The target was ferredoxin--NADP reductase from Picosynechococcus sp., specifically its FAD-binding FR-type domain.

Target sequence: KTPFLGKCIENYELVDEGGSGTVRHVTFDISEGDLRYLEGQSIGIIPPGEDKNGKPHKLRLYSIASTRHGDMEDNKTVSLCVRQLEYQDPESGETVYGVCSTYLCNLPVGTDDVKITGPVGKEMLL

Starting antibody Fv, with heavy (HC) and light (LC) chains each numbered sequentially: VH: EVQLVESGAEVKKPGSSVKVSCKASGGTFRYNTITWVRQAPGQGLEWVGGFIPILRNPNYAQKFQGRVTITADESTSTAYMELTSLTSEDTAVYYCAREHLKSSLSLYPWGQGTLVTVSS VL: DIQLTQSPSSLSASVGDRVTITCQASQDFEEPINWYQQKPGKAPNLLIYDTFSLHTGVPSRFRGSGSGTDFTFTISSLQPEDIATYYCQQEVAFLYTFGQGTRLEIK

A model of the two together, with the target as the first chain:
């Protein structure tokens, strides 16, 4: 459960059709580490900072979007399709943002300290 | 507004395969995830797998990994689910359902369902 | 491992009753819950998305609430046409999980 530190090398909007949401293609360079994956696996991302109780954030799983056609070197990159979670809680009146999805969707290209775990394969659920 | 129409009912023998189609009309096909949910007689809903056309990438429930192949043909706006090595426990109604990548995390609309019966 | 546990598995109620169904997630994924109605012989139909929001055309007697791991579905005044099985559902990283369902009947 020791995170690999990945570098963001791509982050762009995937869907240009209308609507208020954001869906990003986010790519990490993993060439300098031991992270290896197969198509159909997931990786975990640990967002920085602490939750509302002062504890480290739990990892969030994202399905790997890169295929052998988009990654000619199995160990050089991994890509995710990330939907930014955003909805309104009518009881509180607040907009709820997903912590990890927002972190990833706003991630600047060049960020090199992204905590990545996994992969996890046949057990796609934790 | 998107509509989903599935292929007709099928009767299969154990050990064979079935391929169900789901044709979408309306909307932009490549921006939708088409997912497959089955329901055995008298049972609840069970996710099988899905396909994200913009990424040309399927994902599968662990239970079906190795037996299911989900594909799509953007030119005909049609998704396909193929399930192999059928047993009587695969008898179910197979639904396709749509999720737009940007507008919600929910499944709407659903196809009408395809009954697959596996019997000797 | 995403698991959604609904309570109760079945219930009978009279027209006009308040009906409450709960859905508990195995852990807090910070994802909303959706609710579906399924009538016999029909495909499921979306009622509530993003935990709180009514799908277009859904009567205001239906309500969703909750957060974290604990979610609730309520019918404020049961009508005869509400006889159905109800499912909660959550999506995490394009993985979909349904609760086992709650069958609602009229006494």
């Amino acid at each position: 459960k020791t995170p690999f530190l990945g570098k963001c090398i791509e982050n762009y909007e995937l869907v240009d059709e209308g609507g208020s949401g954001t869906v990003r293609h986010v790519t990490f360079d993993i060439s300098e580490g031991d992270l290896r994956y197969l198509e159909g696996q997931s990786i975990g991302i640990i967002p920085p900072g602490e939750d509302k109780n002062g504890k480290p954030h739990k990892l969030r799983l994202y399905s790997i979007a890169s295929t052998r056609h988009g990654d000619m070197e199995d160990n050089k990159t991994v890509s995710l399709c990330v939907r930014q979670l955003e909805y309104q809680d009518p009881e509180s009146g607040e907009t709820v943002y997903g912590v990890c999805s927002t972190y990833l969707c706003n991630l600047p290209v060049g960020t090199d300290d992204v905590k990545i775990t996994g992969p996890v394969g046949k057990e796609m659920l934790l | 507004e998107v509509q989903l129409v599935e292929s007709g009912a099928e009767v299969k023998k154990p050990g064979s395969s079935v391929k169900v189609s789901c044709k979408a009309s309306g909307g932009t096909f490549r921006y939708n995830t088409i997912t497959w949910v089955r329901q055995a007689p008298g049972q609840g809903l069970e996710w099988v797998g899905g396909f994200i056309p913009i990424l040309r990438n399927p994902n599968y429930a662990q239970k079906f990994q190795g037996r299911v192949t989900i594909t799509a043909d953007e030119s005909t706006s049609t998704a396909y689910m193929e399930l192999t090595s059928l047993t009587s426990e695969d008898t179910a109604v197979y639904y396709c359902a749509r999720e737009h990548l940007k507008s919600s995390l929910s499944l709407y609309p659903w196809g009408q369902g395809t009954l697959v019966t596996v019997s000797s | 491992d995403i698991q959604l546990t609904q309570s109760p598995s079945s219930l009978s109620a009279s027209v006009g009753d308040r009906v409450t169904i709960t859905c508990q997630a195995s852990q807090d994924f910070e994802e909303p819950i959706n609710w579906y109605q399924q009538k016999p012989g029909k495909a499921p139909n979306l009622l509530i998305y993003d935990t709180f929001s009514l799908h277009t055309g859904v009567p205001s007697r239906f309500r969703g609430s909750g957060s974290g791991t604990d979610f609730t579905f309520t019918i404020s005044s049961l009508q005869p046409e509400d006889i159905a099985t109800y499912y909660c559902q959550q999506e995490v990283a394009f993985l979909y999980t349904f609760g086992q369902g709650t069958r609602l009947e009229i006494k």

All structures and binding effects described here were predicted by computation, and none was measured.

## Mutant 1: HC L105->I and LC L95->K

HC L105, in CDR-H3, rested against target R83, while LC L95, in CDR-L3, had no lasting contact with the target. Set against the starting design, the double mutant was predicted to bind more strongly, and it became the best design so far.

HC I105 gave up the R83 contact, LC K95 just reached target G40, and HC K102 gained a contact with target V23. Such small shifts did not clearly explain the improvement, and neither mutation could be credited alone.

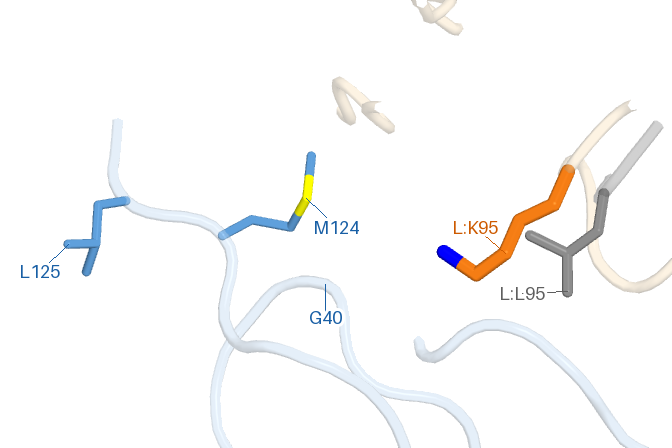
LC L95->K near target G40, M124 and L125, with the old side chain gray, the new one orange and target residues blue. Throughout, dashed lines are the polar contacts of just the one model drawn; the text counts only contacts that most of the models share.

## Mutant 2: HC N57->Q and HC L101->W

HC N57, in CDR-H2, lightly touched target I64 and A65, and HC L101, in CDR-H3, lay against target V15. After these mutations, the binder was predicted to bind far more loosely, and both were dropped.

The mutant could not be placed reliably on the target, so its contacts were unknown. Both side chains had grown, and tryptophan in particular may have been too bulky beside V15, though the glutamine could also have contributed.

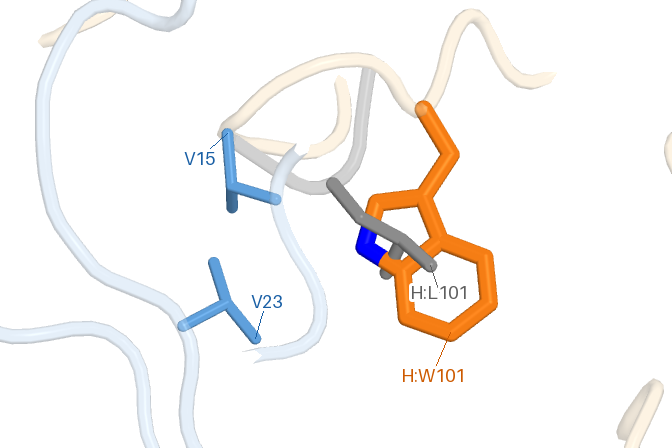
HC L101->W with target V15 and V23.

## Mutant 3: LC F52->L and LC A93->T

LC F52, in CDR-L2, sat against target Y87 and P90. LC A93, in CDR-L3, contacted target Y62 and S63 and hydrogen-bonded to S63 through its own backbone. This variant was modelled as a worse binder than the best design so far and was not kept.

LC T93 preserved the alanine's contacts, but LC L52 held no steady ones, and the salt bridge from LC R63 to target E91 disappeared. Losing the aromatic ring was the likelier cause, since leucine offers less flat surface to tyrosine and proline, but the pairing left this unproven.

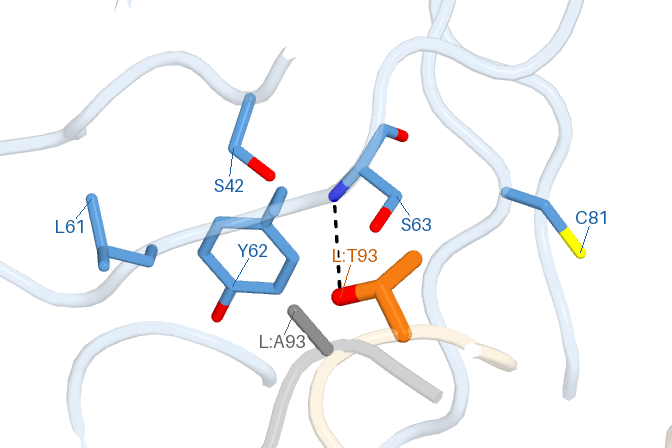
LC A93->T with target S42, L61, Y62, S63 and C81.

## Mutant 4: HC Y108->E

HC Y108, in CDR-H3, made no sustained contact with the target. With glutamate there, the binder was expected to hold on about as tightly as the best design so far, which stayed unchanged.

HC E108 did not engage the target either, although LC A93 picked up a contact with target L61. The position was probably too far from the interface for its ring or charge to matter much.

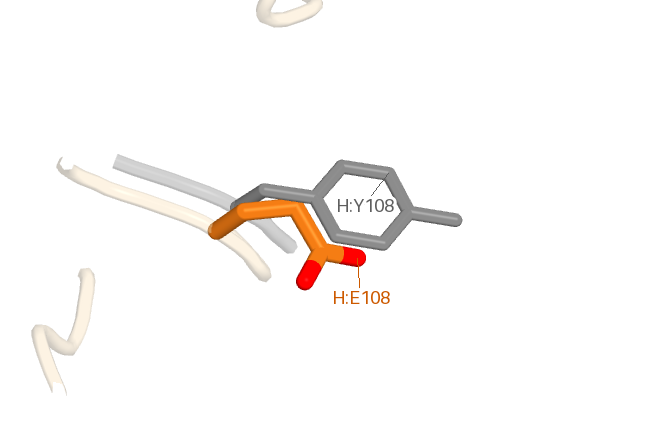
HC Y108->E, with no target residue close enough to draw.

## Mutant 5: HC L101->R and HC S103->E

Both positions were in CDR-H3, where HC L101 leaned on target V15 and HC S103 grazed target R83. Compared with the best design so far, predicted binding was far weaker, and the pair was discarded.

No dependable binding arrangement emerged. Arginine put a charge where leucine had met a nonpolar valine. Glutamate might in principle have paired with R83, but could equally have crowded the loop or been repelled by target E86. Either mutation could have caused the loss.

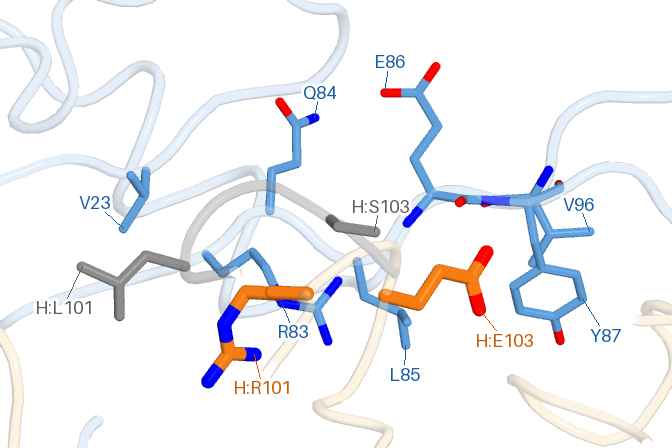
HC L101->R and HC S103->E, laid onto the earlier design's pose, with target V23, R83, Q84, L85, E86, Y87 and V96.

## Mutant 6: HC S103->G

This mutation removed the side chain of HC S103, whose only contact was a light one with target R83. After the change, the binder was predicted to bind much more loosely, so serine stayed.

The model gave no trustworthy placement for this mutant, and so faint a contact could hardly account for the loss. Serine may instead have supported the shape of CDR-H3, which glycine would make more flexible. That would also fit mutant 5, if glutamate disturbed the same shape.

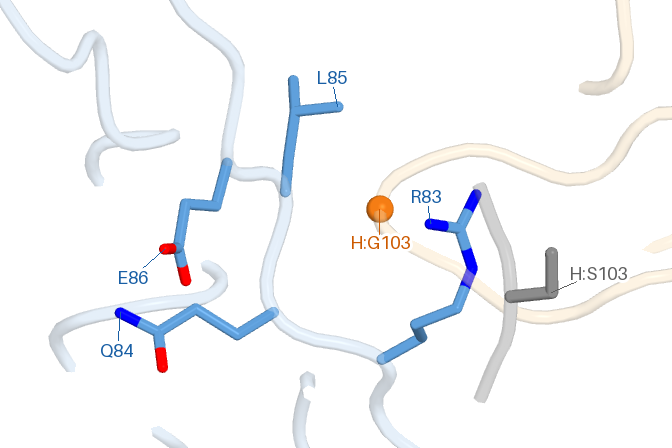
HC S103->G, laid onto the earlier design's pose, with target R83, Q84, L85 and E86.

## Mutant 7: HC P58->A

HC P58, in CDR-H2, was in contact with target M124. The alanine variant was computed to be about as good a binder as the best design so far and was not adopted.

HC A58 only brushed M124. Apparently neither the fuller contact nor proline's backbone rigidity contributed much here.

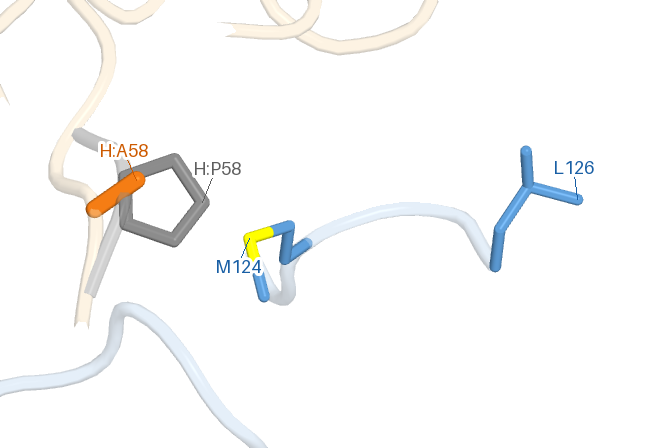
HC P58->A with target M124 and L126.

## Mutant 8: HC T28->S and HC L101->I

HC T28, in CDR-H1, formed a hydrogen bond with target E17, and HC L101 lay against target V15. With both replaced, the binder was predicted to grip the target more loosely than the best design so far, and neither mutation was retained.

HC S28 lost the hydrogen bond despite keeping a hydroxyl, and HC I101 only skimmed V15 and R83. HC K102 lost its contact with target G21, while LC E30 gained a contact and a hydrogen bond with target V99, the latter to its backbone. Isoleucine branches closer to the backbone than leucine and may have fitted V15 less well, but its effect could not be separated from the serine's.

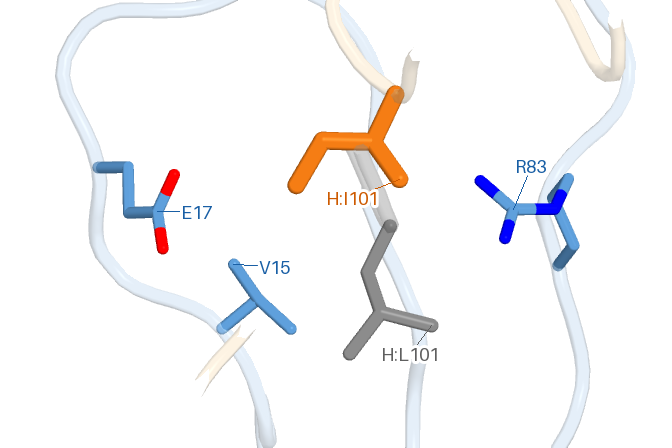
HC L101->I with target V15, E17 and R83, the old binder laid onto the new pose.

## Mutant 9: LC A93->S

LC A93 touched target Y62 and S63, with a hydrogen bond from its backbone to S63. Against the best design so far, the serine mutant was stronger in predicted binding and took its place.

LC S93 kept the Y62 contact and the existing hydrogen bond, and added another to the backbone of S63. Elsewhere, HC N57 settled against target A65 and HC K102 left target V23. A small hydroxyl able to reach the target backbone was the likely advantage. The branched threonine of mutant 3 had not made this extra bond.

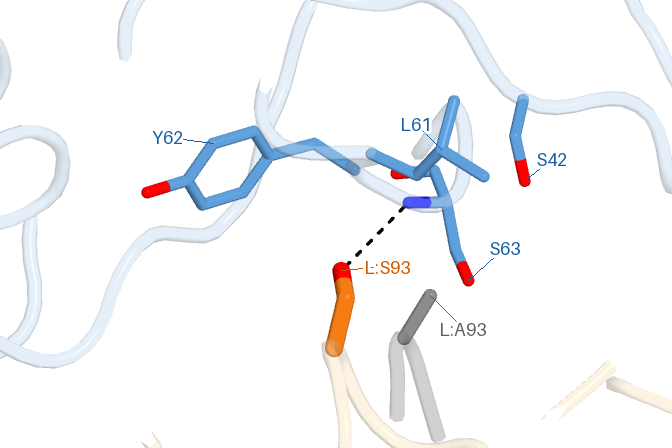
LC A93->S with target S42, L61, Y62 and S63.

## Mutant 10: LC D50->R

LC D50, in CDR-L2, lay alongside target Y87. After the charge reversal, the binder was expected to bind much as before, and aspartate was kept.

LC R50 made only glancing contact with Y87, and HC K102 gained a contact with target S20. Neither residue at LC 50 formed a salt bridge with the target, which may explain why the sign of the charge mattered little.

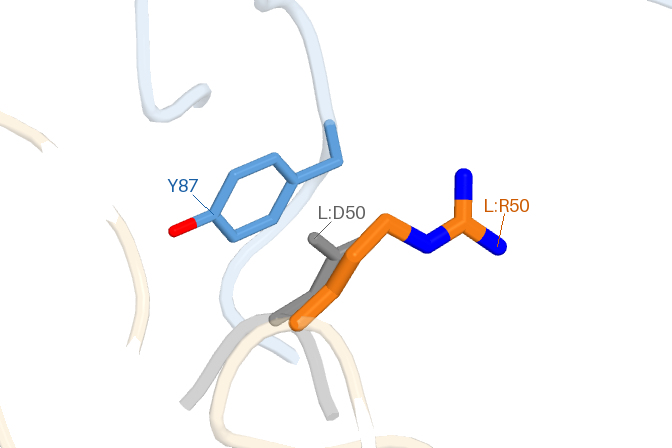
LC D50->R with target Y87.

## Mutant 11: LC F52->V

In the best design so far, LC F52 covered target Y87, D89, P90 and E91. The valine variant was predicted to be a worse binder and was set aside.

LC V52 reached only P90, and LC P32 lost its contact with Y87. Farther away, HC Y60 came off target M124, and the hydrogen bond from HC K102 moved from the backbone of target E17 to that of G21. Together with the leucine of mutant 3, this suggested that smaller aliphatic side chains could not span the surface covered by the ring.

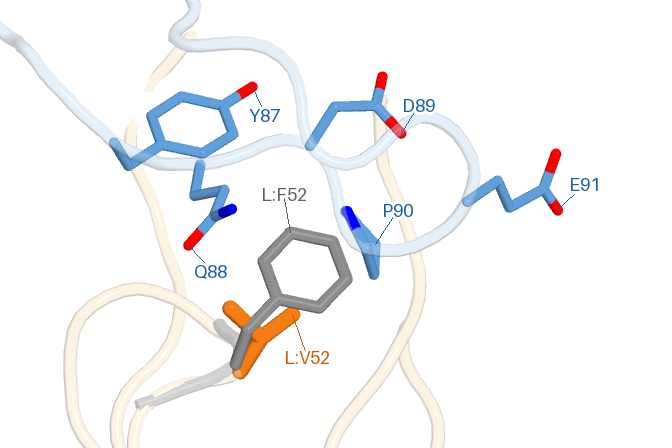
LC F52->V with target Y87, Q88, D89, P90 and E91.

## Mutant 12: HC Y108->E with LC S93 present

The mutation from mutant 4 was repeated on the design now carrying LC S93, where HC Y108 still had no stable target contact. The modelled binder held on about as tightly as the best design so far, and tyrosine remained.

HC E108 again stayed clear of the target. A hydrogen bond between HC H100 and target E17 was lost at no evident cost, and the position looked tolerant of glutamate in both backgrounds.

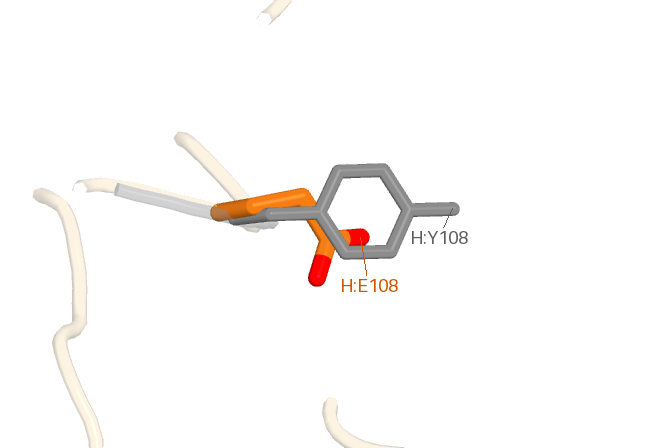
HC Y108->E, with no target residue within drawing range.

## Mutant 13: HC T33->Y

HC T33, in CDR-H1, had no persistent contact with the target. Relative to the best design so far, predicted binding was stronger with tyrosine, and the mutation was carried forward.

HC Y33 made no steady target contact either, but HC L55, in CDR-H2, gained one with target H25. The larger ring may have braced the neighbouring loop, although the contacts did not establish such an indirect effect.

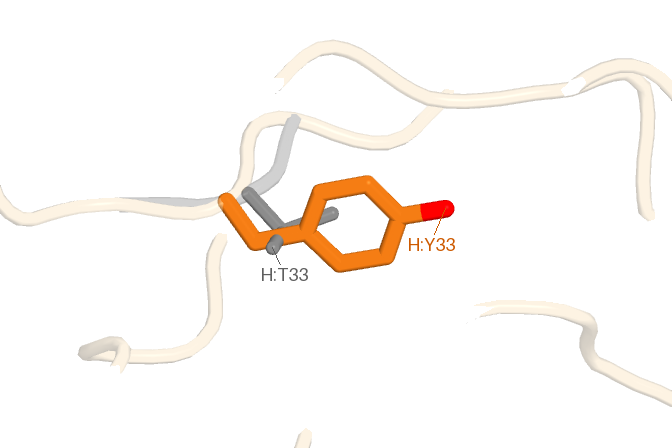
HC T33->Y, with no target residue near enough to be shown.

## Mutant 14: LC S93->A and LC K95->R

LC S93 contacted target Y62 and was hydrogen-bonded to S63 through both its backbone and its side chain. LC K95 lightly touched target G40, S42 and S63. After these mutations, the binder was predicted to bind more loosely, and both were rejected.

LC A93 gained a contact with target L61 but lost the bond to the S63 backbone, and LC R95 had no regular target contact. HC L55 left target H25 and HC N57 left target A65, while HC K102 gained a salt bridge with target E13. Undoing the serine of mutant 9 probably explained at least part of the decline, leaving arginine's share unknown.

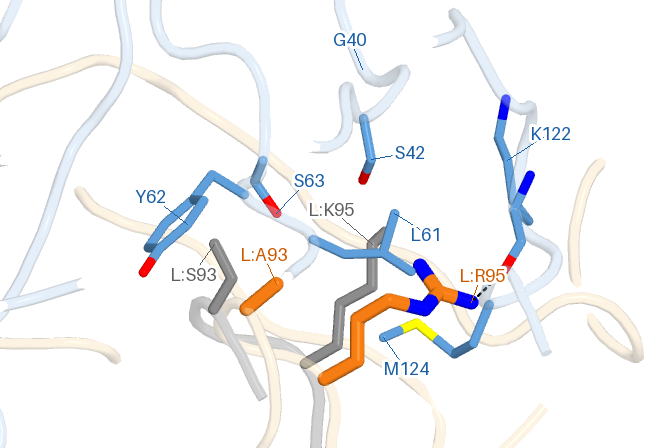
LC S93->A and LC K95->R with target G40, S42, L61, Y62, S63, K122 and M124.

## Mutant 15: LC F94->I

LC F94, in CDR-L3, rested on target C81. The isoleucine variant was computed to be a far worse binder than the best design so far and was not kept.

LC I94 contacted target S63 instead of C81, and LC F52 lost touch with target E91. The shorter, branched side chain probably could not fill the ring's space beside the cysteine, so hydrophobicity alone seemed insufficient.

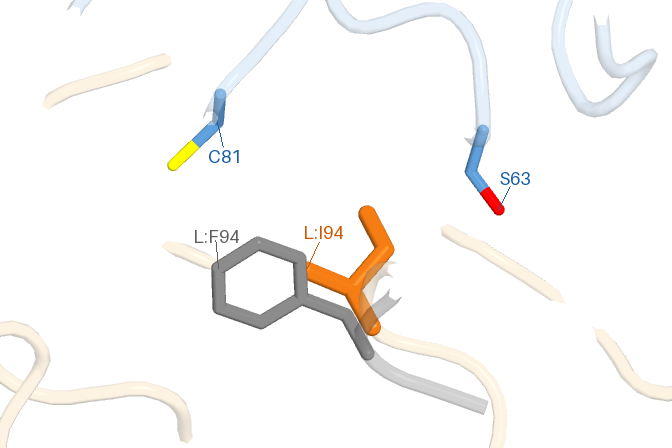
LC F94->I with target S63 and C81.

## The final design

The best design overall was mutant 13, carrying HC T33->Y, HC L105->I, LC A93->S and LC L95->K. It was predicted to bind far better than the starting design, with a confidently modelled interface.

Final sequence: VH: EVQLVESGAEVKKPGSSVKVSCKASGGTFRYNYITWVRQAPGQGLEWVGGFIPILRNPNYAQKFQGRVTITADESTSTAYMELTSLTSEDTAVYYCAREHLKSSISLYPWGQGTLVTVSS VL: DIQLTQSPSSLSASVGDRVTITCQASQDFEEPINWYQQKPGKAPNLLIYDTFSLHTGVPSRFRGSGSGTDFTFTISSLQPEDIATYYCQQEVSFKYTFGQGTRLEIK

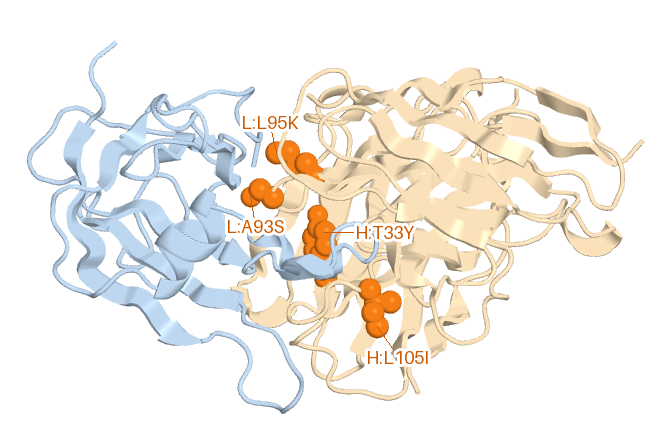
The whole final complex, with the target pale blue, the binder pale orange and side chains that differ from the start as orange spheres.

## What the predictions favored

The predictions favored aromatic rings at LC F94, against target C81, and LC F52, across target Y87 and the D89 to E91 stretch. Aliphatic replacements were best avoided at both. At LC 93, they favored a small hydroxyl that could bond to the target S63 backbone.

In CDR-H3, they favored keeping serine at HC 103, where glycine was very costly, and leucine at HC 101 against target V15. Every replacement of that leucine fared worse, though always alongside another mutation. Tyrosine was preferred at HC 33 despite not contacting the target steadily, and HC I105 and LC K95 were supported only as a pair. HC 58, HC 108 and LC 50 tolerated the substitutions tried without a predicted gain.

The final model also paired target R83 with HC E99 and LC E91, target R60 with LC E30, and target E91 with LC R63. HC T28, Y31, H100 and K102 hydrogen-bonded to target D16 or E17, and HC I54 and L55 covered target L14. None of these binder residues was mutated alone, so their charged, polar and nonpolar matches were reasonable to preserve but individually untested.